The target is a STAS domain-containing protein from Geodermatophilus. The site combines a helical face, the edge of a sheet and neighbouring loops, and its exposed hydrophobic side chains lie among several arginines.

Target sequence: MLHTHDRALVATLDRSAGTIRVSGHLTSLGADLVRGTADQLRSDGHLRVTLDVRGVRAADDEGWAVLRELHRDFRRDGGELLIRG

Starting antibody Fv: VH: QVQLVQSGAEVKKPGSSVKVSCKASGGTSVAEVIGWVRQAPGQGLEWVGSVIIGLEIANYARKFQGRVTITADKSSNIAYMELTSLRFEDTAVYYCARIPGRDEDDSDPNSDKGLDVWGQGTTVTVSS VL: QSALTQPPSASGSPGQSVTISCTGTYNDGEKYGTVSWYQQHAGKVPKLMIFEDSKRPSGVPDRFSGSKSGNTASLTVSGLQAEDEADYYCSSHVISDNTYVFGGGTKLTVL

All structures and binding effects here are computed, not measured. Binder residues carry H: or L: for the heavy or light chain, and target residues have no prefix. Numbering runs sequentially along each chain. Each variant is built on the incumbent, the best design so far, and compared with it.

## Variant 1

With H:glycine 54 to asparagine and H:leucine 55 to phenylalanine, the takeaway is that predicted binding deteriorates. In CDR-H2, H:Asn54 now lies against Trp64, while H:Phe55 reaches Leu26 and Val53 but leaves Ile83. Both positions lose their backbone hydrogen bonds to Arg68, which may outweigh the added packing.

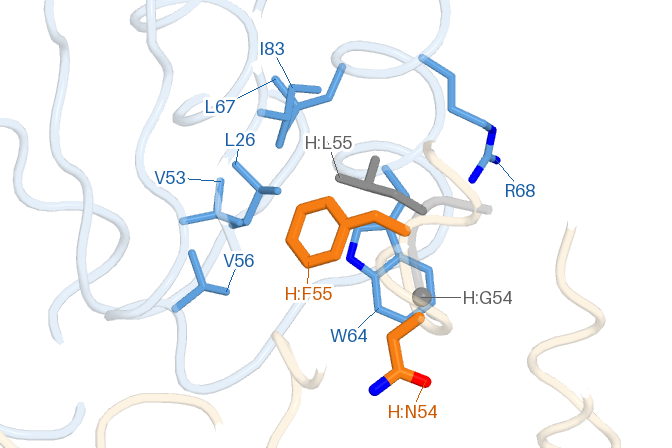
H:Gly54 to Asn and H:Leu55 to Phe near Trp64, Leu67 and Arg68, with old side chains gray, new ones orange and target residues blue. In every panel, a dashed line is a polar contact in that particular model; the text goes by what most predictions agree on, which may be fewer bonds.

## Variant 2

Following H:asparagine 110 to valine and L:tyrosine 100 to proline, the target is expected to be bound less well. Position H:110 only grazes Arg84 either way, and L:100 makes no lasting contact. Nearby, L:Asn98 loses its hydrogen bond to the Ile83 backbone, perhaps because proline reshapes CDR-L3.

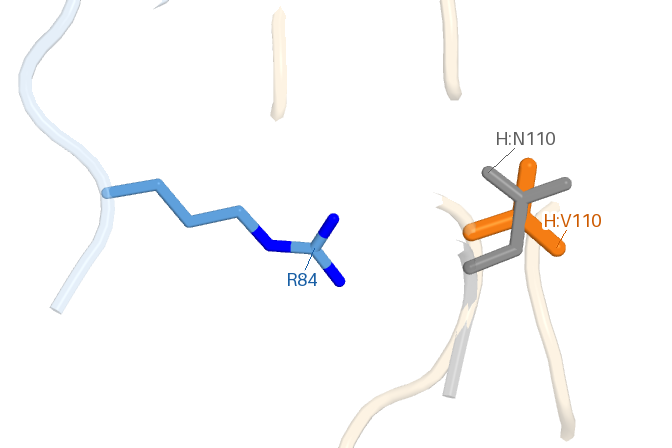
H:Asn110 to Val beside Arg84.

## Variant 3

Relative to the incumbent, H:glycine 54 to arginine with H:arginine 102 to lysine is predicted to favor complex formation. H:Arg54 adds packing on Trp64 and retains the backbone hydrogen bond to Arg68. In CDR-H3, H:Lys102 gives up a salt bridge with Asp52 and a backbone hydrogen bond with the target's Arg54, but escapes the like charge of Arg21. Either mutation could drive the gain, and both carry forward.

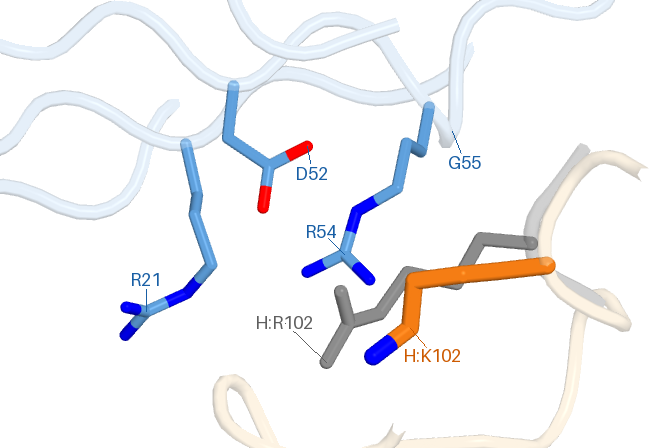
H:Arg102 to Lys with Arg21, Asp52 and Arg54.

## Variant 4

Within the binder, H:valine 30 to glutamate and L:histidine 93 to aspartate together decrease computed affinity. In CDR-H1, H:Glu30 hydrogen-bonds to Trp64 but stops packing on it and Arg57. L:Asp93 forms salt bridges with Arg54 and Arg84, while H:Asp112 loses its own to Arg84. The new charges may not repay the lost packing and the cost of shedding water.

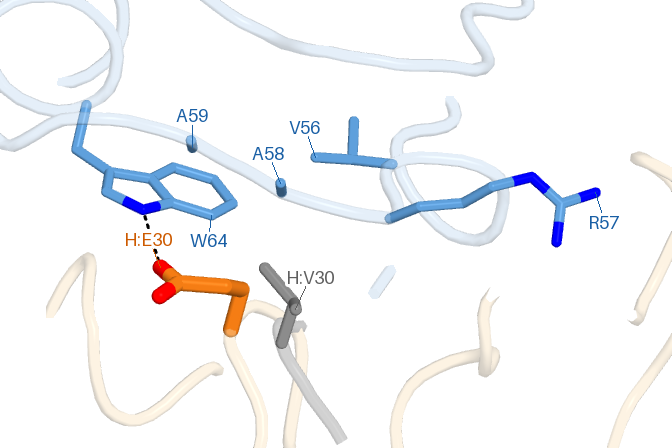
H:Val30 to Glu near Arg57, Ala58 and Trp64.

## Variant 5

Put simply, H:arginine 54 to glycine with L:histidine 93 to tyrosine makes the modelled binder stick less tightly. Glycine has no side chain to cover Trp64, and L:Tyr93 rests on Arg84 without histidine's hydrogen bond. Salt bridges gained elsewhere, with Asp61 and Arg54, apparently do not compensate.

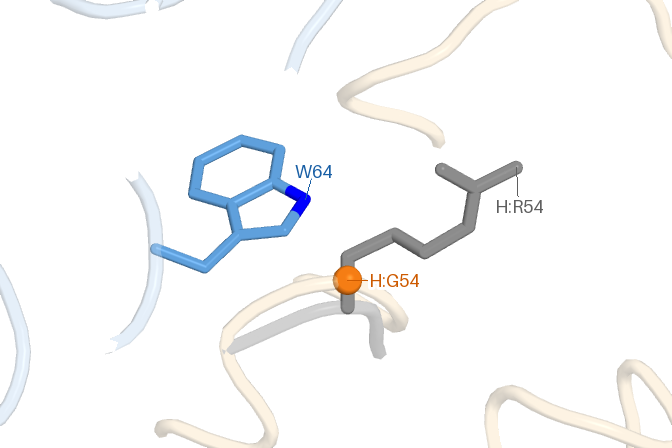
H:Arg54 to Gly beside Trp64.

## Variant 6

For H:valine 30 to phenylalanine with H:arginine 54 to tyrosine, predicted affinity shows a large decline. H:Phe30 still meets Arg57, Ala58 and Trp64, and H:Tyr54 preserves the contacts with Trp64 and Arg68. The contacts do not explain the drop, though two new rings around Trp64 might crowd it.

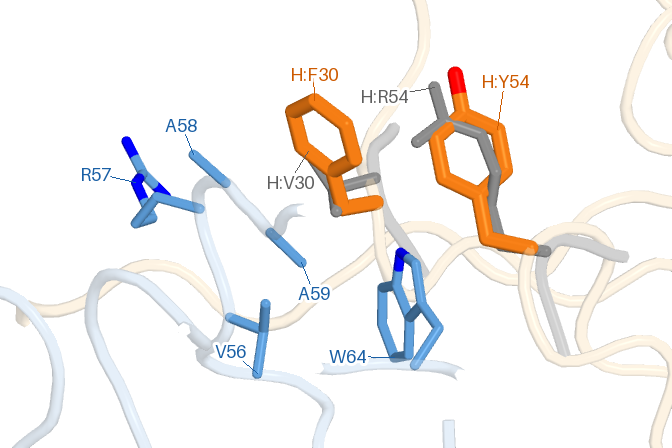
H:Val30 to Phe and H:Arg54 to Tyr around Arg57, Ala58 and Trp64.

## Variant 7

The takeaway for H:leucine 55 to phenylalanine alone is that computed binding deteriorates sharply. The ring keeps leucine's partners, Trp64 and Ile83, and adds Leu26, Val53 and Leu67, while H:Arg54 loses its backbone hydrogen bond to Arg68. This hydrophobic pocket probably fits a branched leucine better than a broad, rigid ring, even one that touches more of it.

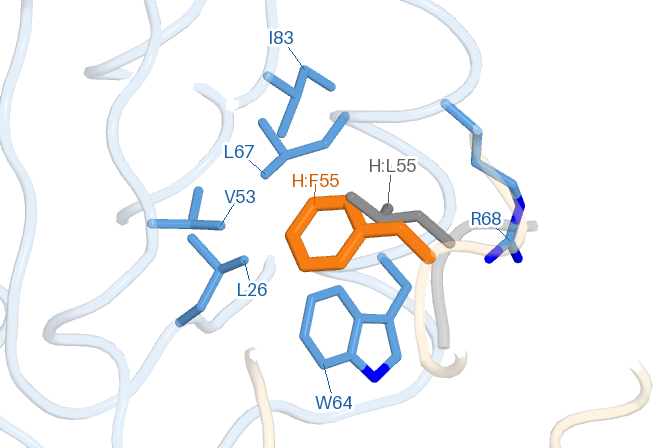
H:Leu55 to Phe among Leu26, Val53, Trp64, Leu67 and Ile83.

## Variant 8

After H:aspartate 112 to tyrosine and L:serine 96 to lysine, the target is predicted to be held more weakly. H:Tyr112 cannot keep the salt bridge with Arg84, and L:His93 also loses its hydrogen bond there. L:Lys96 retains the backbone bond to Arg48, which gains a salt bridge with L:Asp97. The looser hold on Arg84 is a plausible cause.

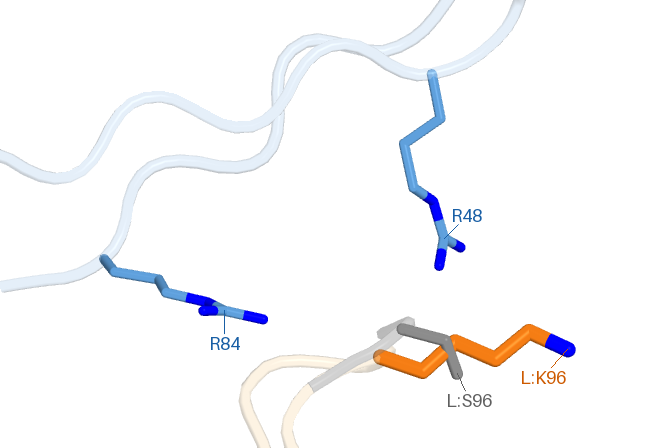
L:Ser96 to Lys with Arg48 and Arg84.

## Variant 9

H:valine 33 to proline with H:leucine 55 to tryptophan seems, in the model, to strongly disfavor complex formation. H:Pro33 sits on Gly85 as valine does. H:Trp55 reaches Leu26, Val53 and Leu67 but leaves Trp64, while H:Val30 loses Arg57 and Trp64, and H:Ile52 loses Ile83. The bulky indole may push its neighbours off the surface.

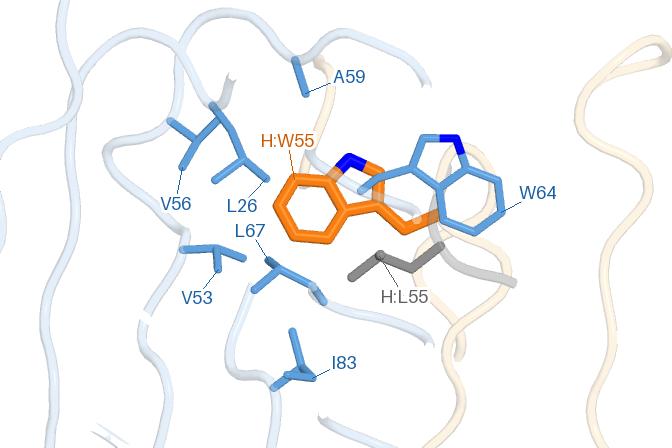
H:Leu55 to Trp among Leu26, Val53, Trp64, Leu67 and Ile83.

## Variant 10

Changing H:arginine 54 to proline and L:histidine 93 to glutamine leaves predicted affinity about the same. Proline maintains the Trp64 packing and the backbone bond to Arg68, and glutamine still hydrogen-bonds to Arg84, although the H:Asp112 salt bridge goes. Preserving these roles may matter more than which residues fill them. The incumbent stays.

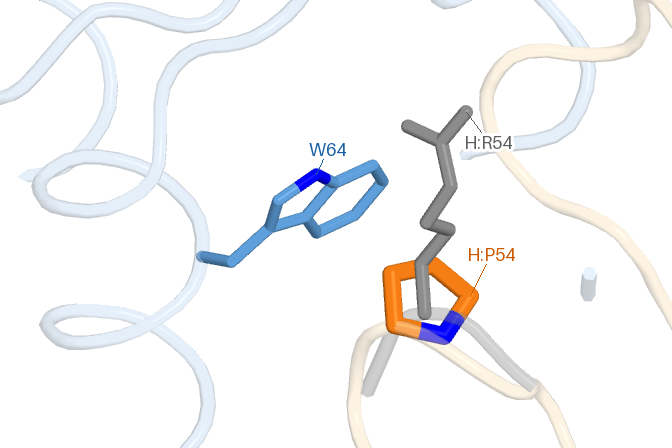
H:Arg54 to Pro beside Trp64.

## Variant 11

In short, H:alanine 31 to proline with H:leucine 55 to tryptophan is expected to make the binder stick far less tightly. In the incumbent, alanine skims Val53, Trp64 and Gly85, and leucine packs on Trp64 and Ile83. The variant cannot be placed reliably on the target, so its contacts are unknown.

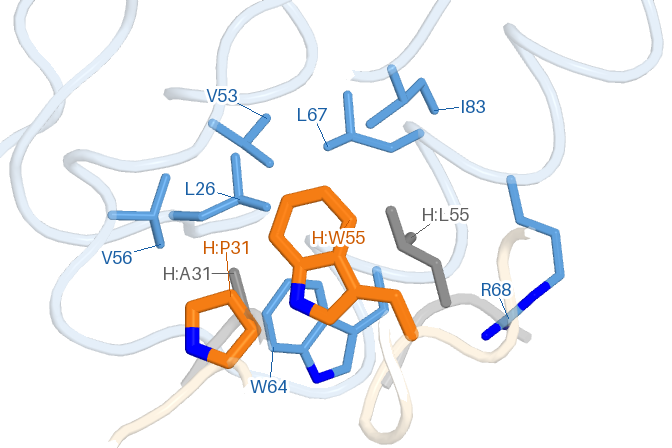
H:Ala31 to Pro and H:Leu55 to Trp near Val53, Trp64 and Ile83.

## Variant 12

For H:glutamate 32 to lysine, predicted affinity improves on the incumbent. Neither side chain at this CDR-H1 position touches the target consistently, and H:Arg54 even loses its backbone bond to Arg68. The contacts offer no explanation, though the charge reversal could affect the loop's shape. The mutation carries forward.

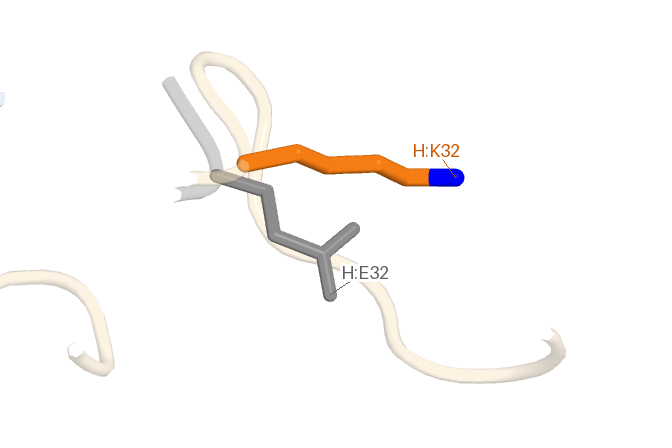
H:Glu32 to Lys, with no target residue close enough to draw.

## Variant 13

With H:alanine 31 to isoleucine and H:aspartate 103 to methionine, the upshot is that computed binding improves. Where alanine only brushes the surface, H:Ile31 packs on Val53, Trp64 and Gly85. H:Met103, at a previously unengaged position, takes over packing on the target's Arg54 from H:Lys102 and adds a backbone-to-backbone hydrogen bond. H:Asp105 also gains a salt bridge with Arg57. Flexible or branched hydrophobic chains seem to fill unused space here, though their separate shares are unknown. Both carry forward.

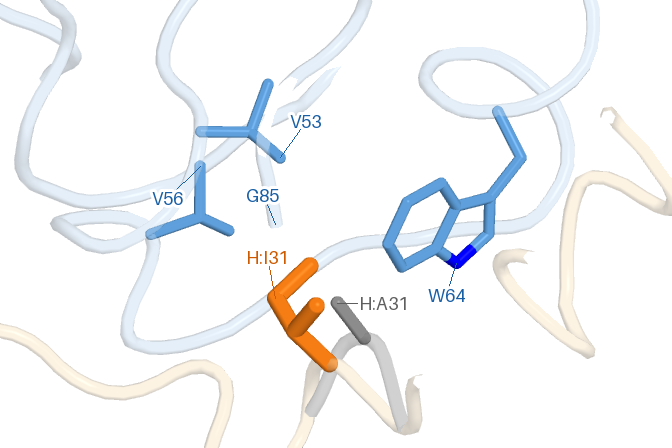
H:Ala31 to Ile with Val53, Trp64 and Gly85.

## Variant 14

Following H:proline 100 to glycine and L:aspartate 97 to tyrosine, the target is expected to be bound about as well as before. H:Gly100 loses a faint touch on Gly85, while L:Tyr97 turns a glancing contact with Arg48 into packing. H:Glu56 gains a salt bridge with Arg68, but H:Met103 and L:Ser96 lose backbone hydrogen bonds. These changes may cancel, and the incumbent stays.

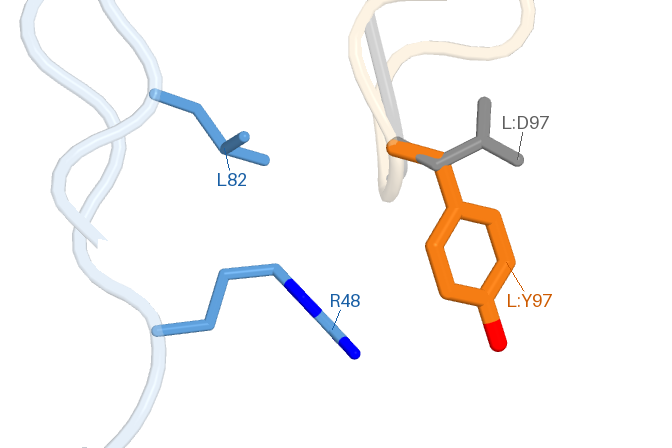
L:Asp97 to Tyr near Arg48 and Leu82.

## Variant 15

Relative to the incumbent, H:isoleucine 52 to phenylalanine with H:aspartate 105 to tyrosine leaves modelled complex formation essentially unaffected. H:Phe52 extends from Ile83 to Val53, Trp64 and Gly85, while H:Ile31 loses Val53. H:Tyr105 trades the Arg57 salt bridge for light contact around Arg21. Packing seems largely redistributed, and neither mutation is kept.

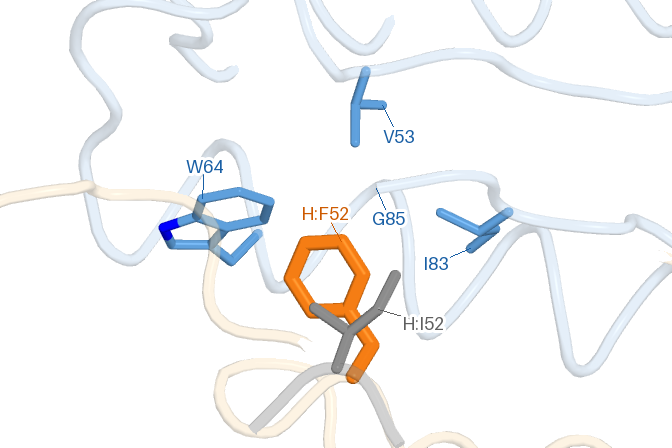
H:Ile52 to Phe among Val53, Trp64, Ile83 and Gly85.

## Variant 16

Together, H:leucine 55 to phenylalanine and H:proline 109 to glycine greatly decrease predicted affinity. H:Phe55 swaps Arg68 for Leu67, and H:Gly109 loses proline's packing on Arg21 and backbone bond to Arg54. The H:Met103 backbone bond and H:Asp105 salt bridge also disappear. Glycine may loosen CDR-H3, but variant 7 suggests phenylalanine could account for much of the loss.

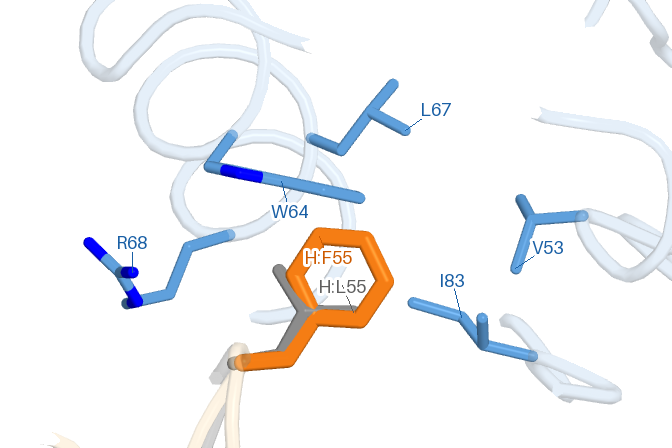
H:Leu55 to Phe near Trp64, Leu67, Arg68 and Ile83.

## Variant 17

Simply put, H:arginine 54 to tyrosine with H:glycine 101 to alanine makes the modelled binder stick less tightly. Tyrosine keeps Trp64 and gains a backbone bond to Arg68, but forfeits the salt bridge that H:Arg54 makes with Asp61 in the incumbent. H:Ala101 hardly meets the target, yet nearby H:Met103 loses both contacts with the target's Arg54. Either loss could contribute.

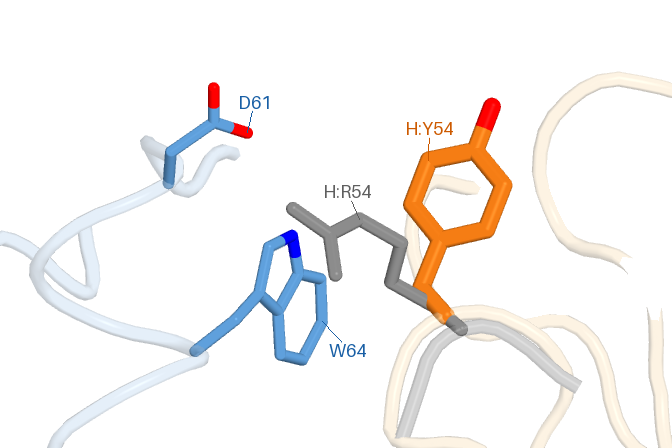
H:Arg54 to Tyr with Asp61 and Trp64.

## Variant 18

For H:serine 111 to alanine, predicted affinity shows no real departure from the incumbent. The hydrogen bond to the target's Arg54 comes from the backbone and survives, so the hydroxyl appears dispensable. Elsewhere, the H:Asp105 salt bridge with Arg57 gives way to one between H:Glu56 and Arg68. The incumbent stays.

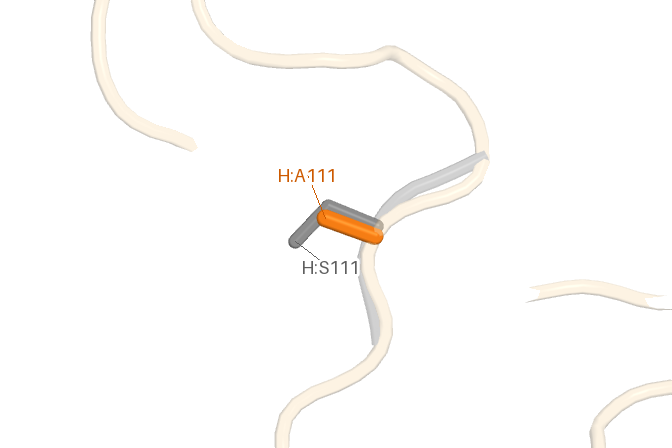
H:Ser111 to Ala, with no target residue close enough to draw.

## The final design and what the target wants

The best design is variant 13, which has a confidently modelled interface and is predicted to bind far better than the start. It carries H:Ile31, H:Lys32, H:Arg54, H:Lys102 and H:Met103.

Final sequence: VH: QVQLVQSGAEVKKPGSSVKVSCKASGGTSVIKVIGWVRQAPGQGLEWVGSVIIRLEIANYARKFQGRVTITADKSSNIAYMELTSLRFEDTAVYYCARIPGKMEDDSDPNSDKGLDVWGQGTTVTVSS VL: QSALTQPPSASGSPGQSVTISCTGTYNDGEKYGTVSWYQQHAGKVPKLMIFEDSKRPSGVPDRFSGSKSGNTASLTVSGLQAEDEADYYCSSHVISDNTYVFGGGTKLTVL

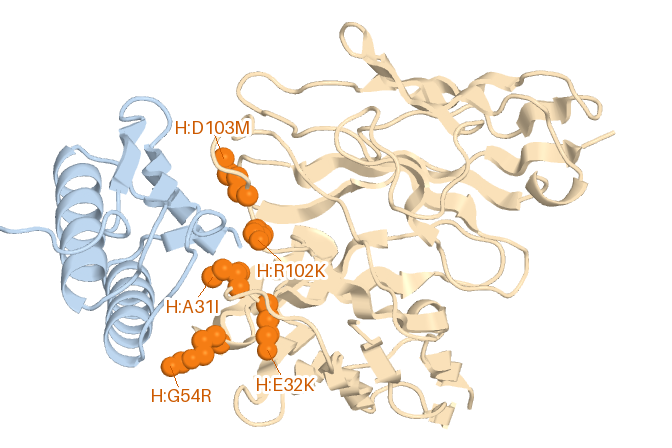
The final complex, with the target pale blue, the binder pale orange and side chains that differ from the start as orange spheres.

The predictions favor moderately sized aliphatic side chains over the patch formed by Val53, Trp64, Ile83 and Gly85: valine at H:30, isoleucine at H:31 and, most clearly, leucine at H:55. Position H:54 appears to suit a residue that packs on Trp64, with arginine also able to reach Asp61. Lysine is preferred to glutamate at H:32, for reasons that remain unclear.

Along the sheet edge and adjoining loop, the favored designs hold the target's Arg54 through the backbones of H:Met103, H:Pro109 and H:Ser111, with methionine adding packing. They give Arg84 a hydrogen-bonding side chain at L:93 and an aspartate at H:112, while L:Asn98 bonds to the Ile83 backbone.

The predictions argue most strongly against phenylalanine or tryptophan at H:55. Tyrosine at H:54 and glutamate or phenylalanine at H:30 also look unpromising, though they appear only in paired mutations. Extra contacts or salt bridges do not by themselves bring better predicted binding, and a fit that leaves neighbouring contacts intact seems to count for more.